# Nanobody design against a HicB-like antitoxin

The target is a HicB-like antitoxin domain-containing protein from Acidobacteriota, and the sequence may cover just one domain. The site spans a strand, its neighbouring loops and a helix.

Target sequence: MKSVRKNRNGRVRKPEVPVTIGKYTFNVIITPNDPDGYLVTCPALPGLVTQGDTLEEAREMAADALACHLESMIEDGLPIPDDLTFITPVSVKVA

Starting nanobody: QVQLVESGGGLVQAGGSLRLACIASGRTDSIGAMAWFRQAPGKEREFVAAIRWSGSKTYYGESVKGRFTISRDNAKNTVYLQMNRLKPEDTAVYFCAADRARPAGYFLLNGFPFWGQGTQVTVSS

Folding the sequences together gives this model.
């Protein structure tokens, strides 16, 4: 797997919303955490939570968490859900 | 097997503060995260705060951000919840919960296996 690489000196290799792990790809939501860092959740796997200090680390943590959790689900004989999430911006005018 | 015991609950005036403690015992070397939940009468259990054992990273429920602080005593298997600027709406039984360590350090908000008996917090107006 050609995964996230640590960038030198402030250059981010561009975190991606979709995370691919072997044959599985899941969308994750990365949001700022209070007081610092970034929170990661996964719509297709409700309840899964991880974190990172930077966006790059958050994406790395997401990949690791997904890999471990999916392996655990497979070992337990649980079905792996398809990620049917569609993310789109919607613009509205408010009078 | 992990056993969790909460303490520090009580009656406090609105605007006041309380500090809850949760002491873990048993197979505590397997803990990966600890959390606080609360349940008010007639309501569903609500997530309050969590702390990940590795790196001591924290996560808060929206209703308590900026008022509550979760922390850990590194020398002891104890987690604290500092609750400031308490409101009557914070009245509930507060439960400590723990999850086992996972290889990637993640946790599942709906999958904590270990729970304490709870401690009552009552905030009077």
């Amino acid at each position: 797997m050609k995964s996230v690489r640590k960038n030198r000196n402030g250059r981010v290799r561009k975190p991606e919303v979709p995370v691919t792990i072997g044959k599985y790809t899941f969308n994750v939501i990365i949001t700022p955490n209070d007081p610092d860092g970034y929170l990661v959740t996964c719509p297709a796997l409700p309840g899964l939570v991880t974190q990172g200090d930077t966006l790059e680390e958050a994406r790395e943590m997401a990949a690791d968490a997904l890999a471990c959790h999916l392996e655990s689900m497979i070992e337990d004989g649980l079905p792996i859900p398809d990620d049917l999430t569609f993310i789109t911006p919607v613009s509205v005018k408010v009078a | 097997q992990v056993q969790l015991v909460e303490s520090g609950g009580g009656l406090v005036q609105a605007g006041g503060s309380l500090r809850l403690a949760c002491i873990a015992s048993g197979r505590t070397d397997s803990i990966g995260a600890m959390a606080w939940f609360r349940q008010a009468p007639g309501k569903e259990r609500e997530f309050v705060a969590a702390i990940r054992w590795s790196g001591s990273k924290t996560y808060y429920g929206e209703s308590v951000k900026g008022r509550f602080t979760i922390s850990r005593d590194n020398a002891k298997n104890t987690v604290y919840l500092q609750m400031n600027r308490l409101k009557p709406e914070d009245t509930a039984v507060y439960f400590c919960a723990a999850d086992r360590a996972r290889p990637a350090g993640y946790f599942l908000l709906n999958g904590f296996p270990f729970w304490g008996q709870g401690t009552q917090v009552t905030v009077s107006s």

Residues are numbered sequentially along each chain, without an antibody numbering scheme. Nothing here is measured: all structures and effects on binding are model predictions.

At the start, the binder's CDR2 meets target Asn33, Leu39, Gln51 and Asp53. CDR3 pairs backbone to backbone with target Gly47 and Val49 and lies against the helix from Asp64 to His69. Each trial makes replacements in the baseline, the best binder design so far.

## 1. Position 59

The CDR2 replacement p.Tyr59Ser is predicted to impair binding. Tyrosine rests against target Leu39, whereas the serine variant has no reliable pose. Serine is probably too small to cover that hydrophobic side chain.

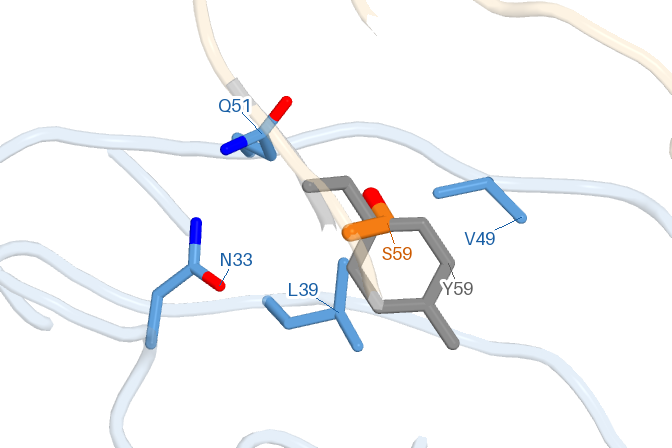
Replacement p.Tyr59Ser near target Leu39, Val49 and Gln51, with the old side chain gray, the new one orange and target residues blue. These views use one predicted model apiece and draw its polar contacts as dashes; the text follows the consensus of the predictions, so the two can differ.

## 2. Positions 59, 103, 104 and 108

With p.Tyr59Ser, p.Pro103Asp, p.Ala104Met and p.Leu108Asp, the design is much less likely to bind, by the model. The original residues touch target Leu39, Asp64, Cys68, Leu48 and His69, and the variant cannot be placed confidently. The drop exceeds that of Ser59 alone, suggesting that the CDR3 replacements add to it, though their shares are unknown.

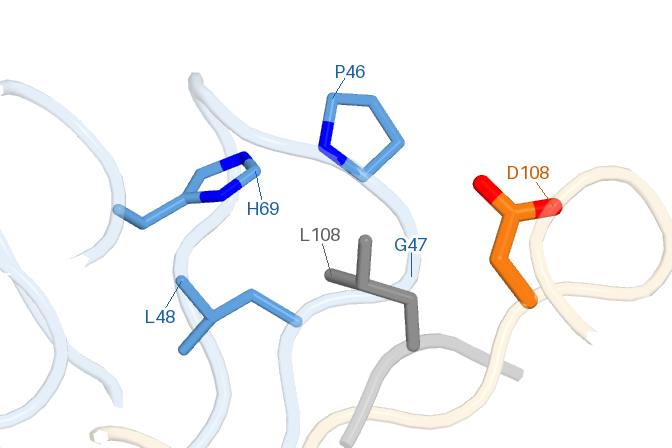
Replacement p.Leu108Asp overlaid on the baseline pose near target Leu48 and His69.

## 3. Position 106

In CDR3, p.Tyr106Thr is expected to give a far weaker binder. Tyrosine packs against target Leu48, Ala65 and His69 and hydrogen-bonds to His69. With threonine the pose is uncertain, plausibly because its hydroxyl comes without the ring's reach.

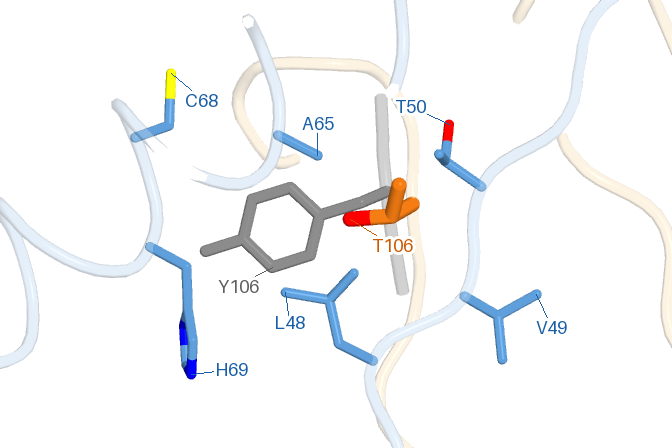
Replacement p.Tyr106Thr overlaid on the baseline pose near target Leu48, Ala65 and His69.

## 4. Position 108

The model makes p.Leu108Thr less likely to bind. Binder Leu108 sits against target Leu48 and His69, and no dependable pose emerges with threonine. A shorter, more polar side chain presumably covers this patch less well.

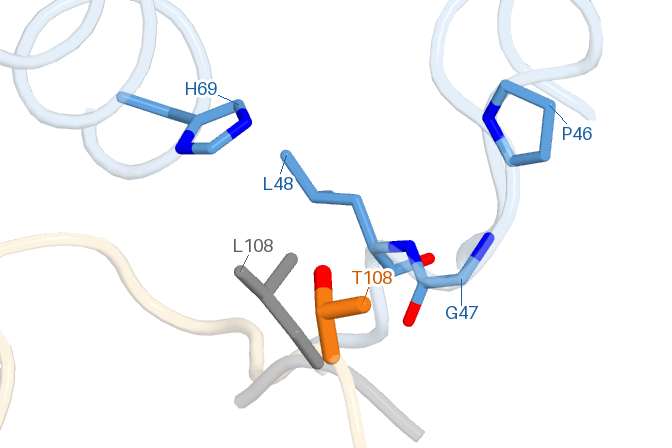
Replacement p.Leu108Thr overlaid on the baseline pose near target Leu48 and His69.

## 5. Position 108

Here p.Leu108Glu is predicted to impair binding severely. The complex is again unresolved. Glutamate has length, but burying its charge against target Leu48 would cost more than burying threonine's hydroxyl, which may explain the larger drop.

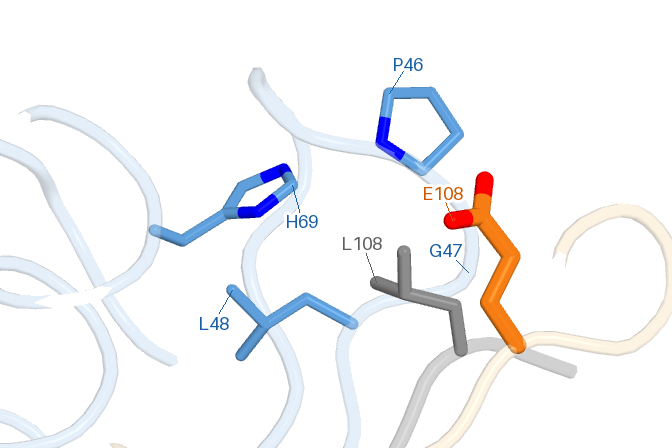
Replacement p.Leu108Glu overlaid on the baseline pose near target Leu48 and His69.

## 6. Position 106

A much weaker binder is expected from p.Tyr106Asp. The model cannot settle on a pose. Short, charged aspartate seems a poor substitute for a ring lying against target Leu48 and Ala65.

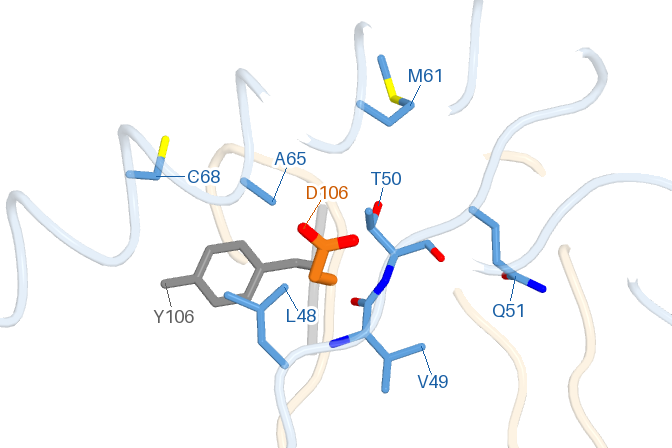
Replacement p.Tyr106Asp overlaid on the baseline pose near target Leu48, Ala65 and Cys68.

## 7. Position 109

The CDR3 replacement p.Leu109His makes binding far less likely, by the model. Leucine forms a backbone hydrogen bond with target Gly47 and leans on Val49, while the variant has no clear placement. Histidine keeps the same backbone groups, so the problem is probably its polar ring beside Val49.

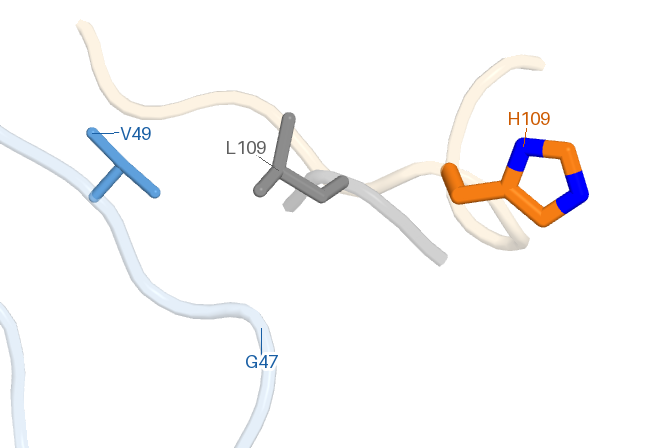
Replacement p.Leu109His overlaid on the baseline pose near target Gly47 and Val49.

## 8. Positions 52, 57, 58 and 106

Together, p.Arg52Leu, p.Lys57Thr, p.Thr58Ser and p.Tyr106Trp are predicted to impair binding. In the baseline, Arg52 grazes target Thr50 and Gln51, Lys57 forms a salt bridge with target Asp53, and Thr58 makes a backbone hydrogen bond to target Asn33. The variant's pose is unreliable. Threonine cannot form the salt bridge and tryptophan lacks Tyr106's hydroxyl, but no single cause is isolated.

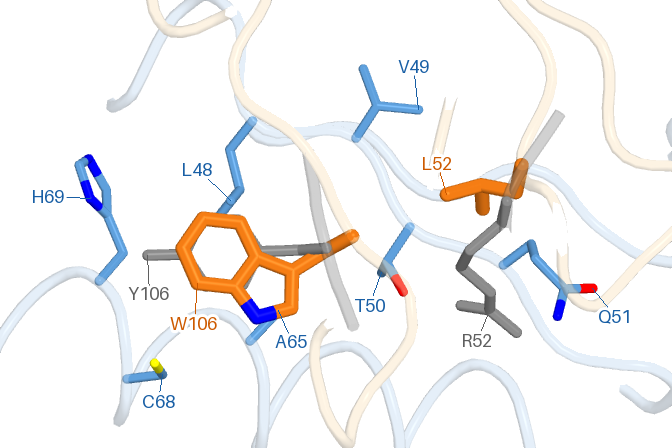
Replacements p.Tyr106Trp and p.Arg52Leu near target Leu48, Thr50, Gln51 and His69.

## 9. Position 107

In CDR3, p.Phe107Ile is predicted to improve binding. Isoleucine keeps the backbone hydrogen bond with target Val49 but loses phenylalanine's packing there, while binder Tyr59 gains packing on target Gln51. Beta-branched residues favor extended backbones, which may help the pairing. This design becomes the baseline.

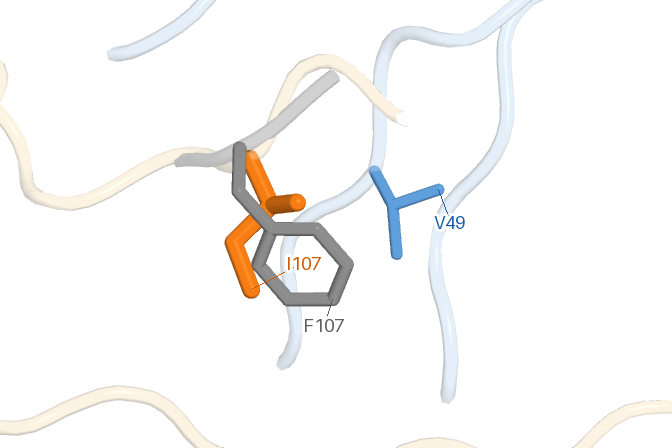
Replacement p.Phe107Ile beside target Val49.

## 10. Position 106

With p.Tyr106Leu, the design is expected to be a far weaker binder. Tyrosine's contacts with target Leu48, Ala65 and His69 give way to an uncertain pose. Hydrophobicity alone appears insufficient, as leucine has neither the flat ring nor the hydroxyl.

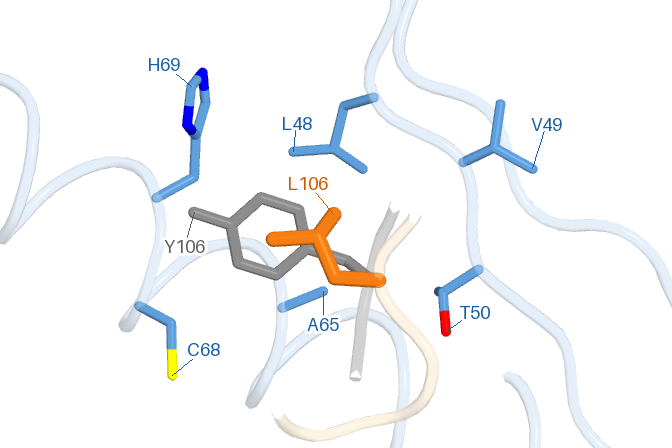
Replacement p.Tyr106Leu near target Leu48, Ala65 and His69.

## 11. Position 110

By the model, p.Asn110Leu is much less likely to bind. This CDR3 asparagine hydrogen-bonds to the backbone of target Pro46, and the variant cannot be positioned reliably. Leucine is similar in size but cannot donate that bond, a likely reason for the loss.

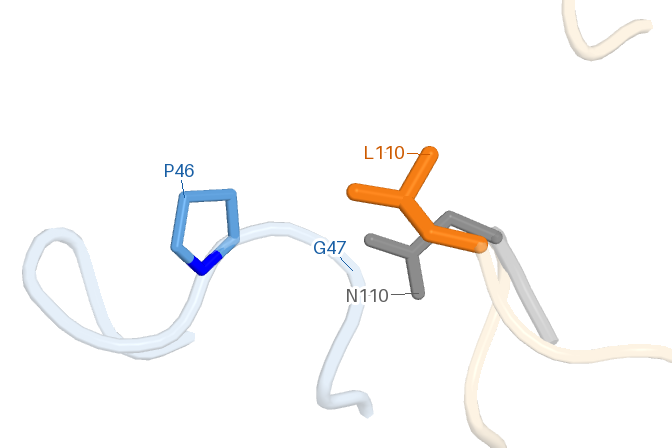
Replacement p.Asn110Leu near target Pro46 and Gly47.

## 12. Position 106

The replacement p.Tyr106Asn is predicted to impair binding greatly. No trustworthy complex results. Asparagine can hydrogen-bond, but it is probably too short to reach target His69 while covering Leu48 and Ala65.

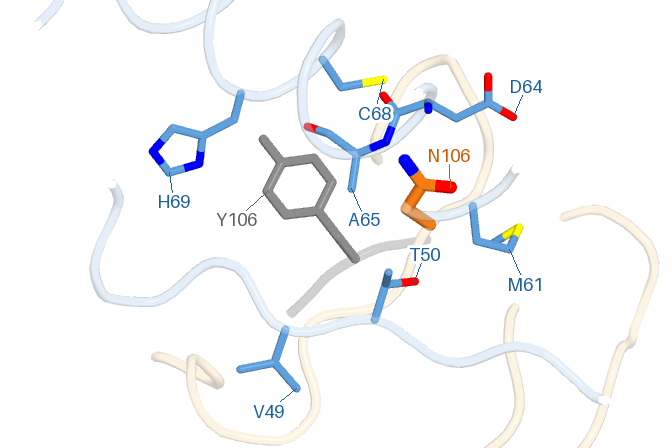
Replacement p.Tyr106Asn near target Ala65, Cys68 and His69.

## 13. Positions 59, 108, 109 and 110

Combining p.Tyr59His, p.Leu108Asn, p.Leu109Phe and p.Asn110Lys is expected to give a much weaker binder. The old residues contact target Leu39, Gln51, His69 and the stretch from Pro46 to Val49, and the new set yields no convincing pose. Polar Asn108 echoes the earlier losses at that position, but any of the four could contribute.

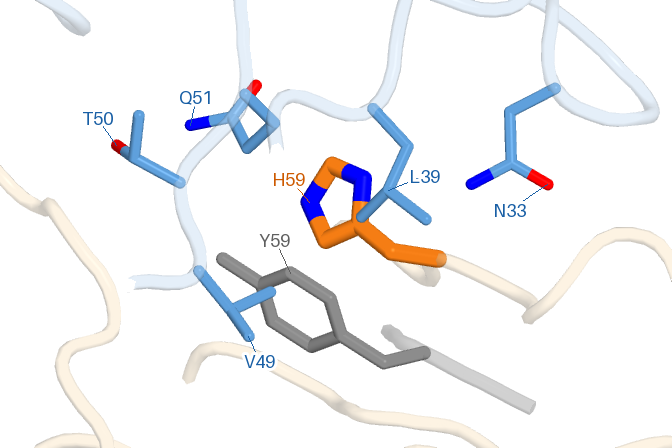
Replacement p.Tyr59His near target Leu39, Val49 and Gln51.

## 14. Position 59

The p.Tyr59Ala variant is less likely to bind, by the model. Tyrosine packs against target Leu39, Val49 and Gln51, whereas alanine only brushes these and Asn33. Hydrogen bonds appear from binder Arg52 and the Thr58 backbone to target Gln51, and from the binder Gly66 backbone to target Asp34. They apparently do not make up for the missing ring, and the baseline keeps Tyr59.

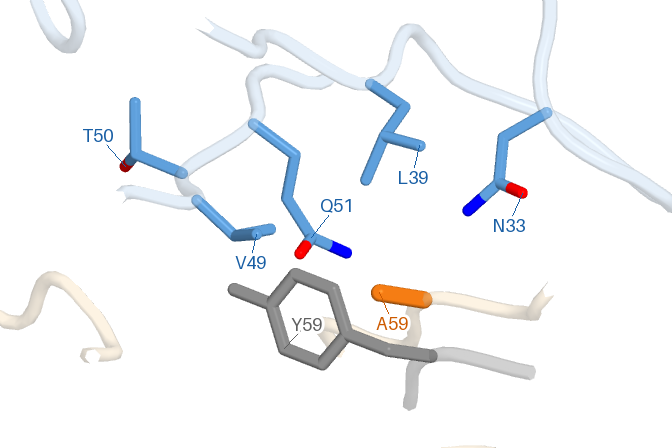
Replacement p.Tyr59Ala near target Asn33, Leu39, Val49 and Gln51.

## 15. Position 104

A stronger binder is expected from p.Ala104Gly. Alanine presses against target Asp64 and Cys68, while glycine only skims the helix. Next door, binder Gly105 gains a backbone hydrogen bond to target Thr50, so the extra room or flexibility may let CDR3 settle better. Gly104 joins the baseline.

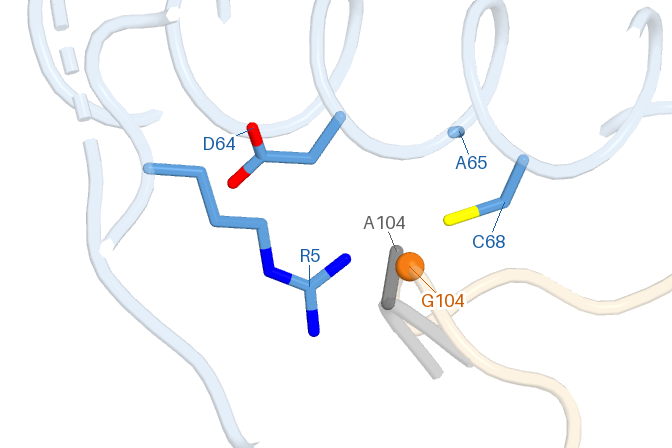
Replacement p.Ala104Gly near target Asp64, Ala65 and Cys68.

## 16. Position 106

For p.Tyr106Ile, binding is predicted to be strongly impaired. The pose is poorly defined. Like leucine, isoleucine cannot hydrogen-bond to target His69 through its side chain, and it probably fits the space beside Leu48 and Ala65 less well than a ring.

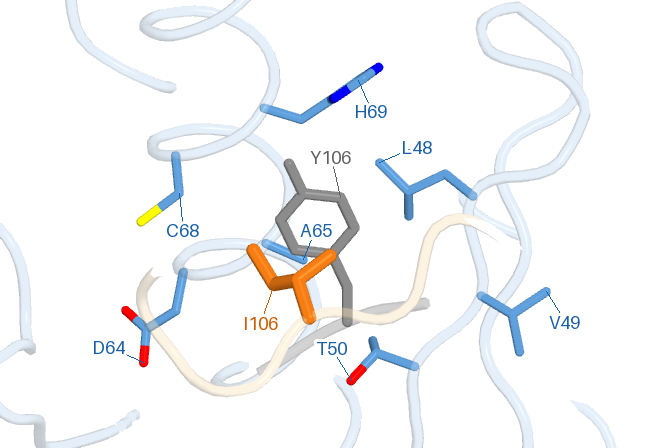
Replacement p.Tyr106Ile overlaid on the baseline pose near target Leu48, Ala65 and His69.

## 17. Position 52

In CDR2, p.Arg52Asn makes the design more likely to bind, by the model. Arginine only grazes target Thr50 and Met61, and asparagine makes no lasting contact. Elsewhere, binder Thr58 gains a backbone hydrogen bond to target Gln51, and binder Ile107 now packs on target Val49. Removing a long, little-used side chain may let its neighbours fit more closely. Asn52 is carried forward.

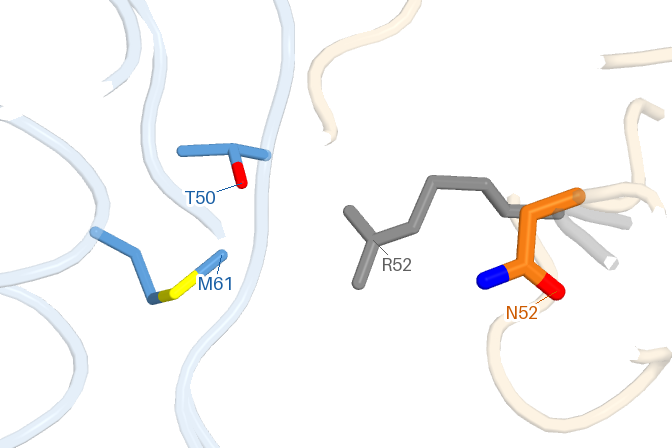
Replacement p.Arg52Asn near target Thr50 and Met61.

## 18. Positions 101, 107, 108 and 113

The CDR3 set p.Ala101Pro, p.Ile107Tyr, p.Leu108Met and p.Pro113Asp is predicted to improve binding. Tyr107 keeps the backbone bond and packing with target Val49. Met108, flexible and still hydrophobic, retains target Leu48 and His69 and adds Gly47. Positions 101 and 113 have no steady target contact before or after.

Binder Thr58 regains its backbone bond to target Asn33, while binder Tyr59 loses packing on target Thr50 and Gln51, and binder Pro103 on target Cys68. These mixed changes do not single out a cause, and all four replacements are kept.

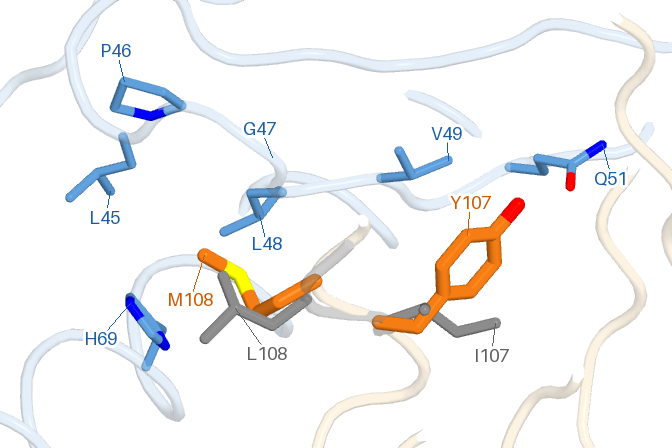
Replacements p.Leu108Met and p.Ile107Tyr near target Gly47, Leu48, Val49 and His69.

## The best design

The design from trial 18 is the best overall. It has a confidently modelled interface and is expected to be a far stronger binder than the start. It carries p.Arg52Asn, p.Ala101Pro, p.Ala104Gly, p.Phe107Tyr, p.Leu108Met and p.Pro113Asp.

Final nanobody: QVQLVESGGGLVQAGGSLRLACIASGRTDSIGAMAWFRQAPGKEREFVAAINWSGSKTYYGESVKGRFTISRDNAKNTVYLQMNRLKPEDTAVYFCAADRPRPGGYYMLNGFDFWGQGTQVTVSS

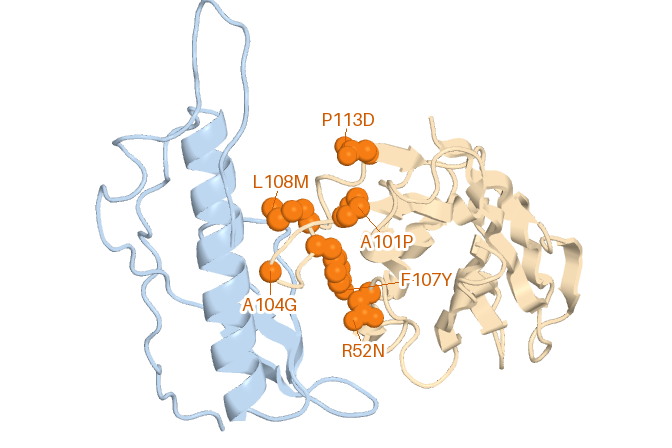
The whole final complex, with the target pale blue, the binder pale orange and side chains that differ from the start as orange spheres.

## What the target wants

The predictions favor a CDR3 whose backbone hydrogen-bonds to target Thr50, Val49 and Gly47 through binder positions 105, 107 and 109. Tyrosine is preferred at 106, where it covers target Leu48 and Ala65 and bonds to His69. Position 108 suits leucine or methionine, 109 suits leucine against target Val49, and 110 suits asparagine, which bonds to the target Pro46 backbone. Position 107 is more tolerant, accepting aromatic residues or isoleucine, and glycine is favored over alanine at 104.

In CDR2, the predictions favor tyrosine at 59 against target Leu39, and asparagine over arginine at 52. Binder Lys57 supplies the salt bridge to target Asp53 and Thr58 supplies backbone bonds, although neither is tested alone.

The predictions argue against shrinking Tyr59, putting smaller polar or aliphatic residues at 106, placing polar or charged groups at 108 or histidine at 109, and removing the hydrogen-bond donor at 110.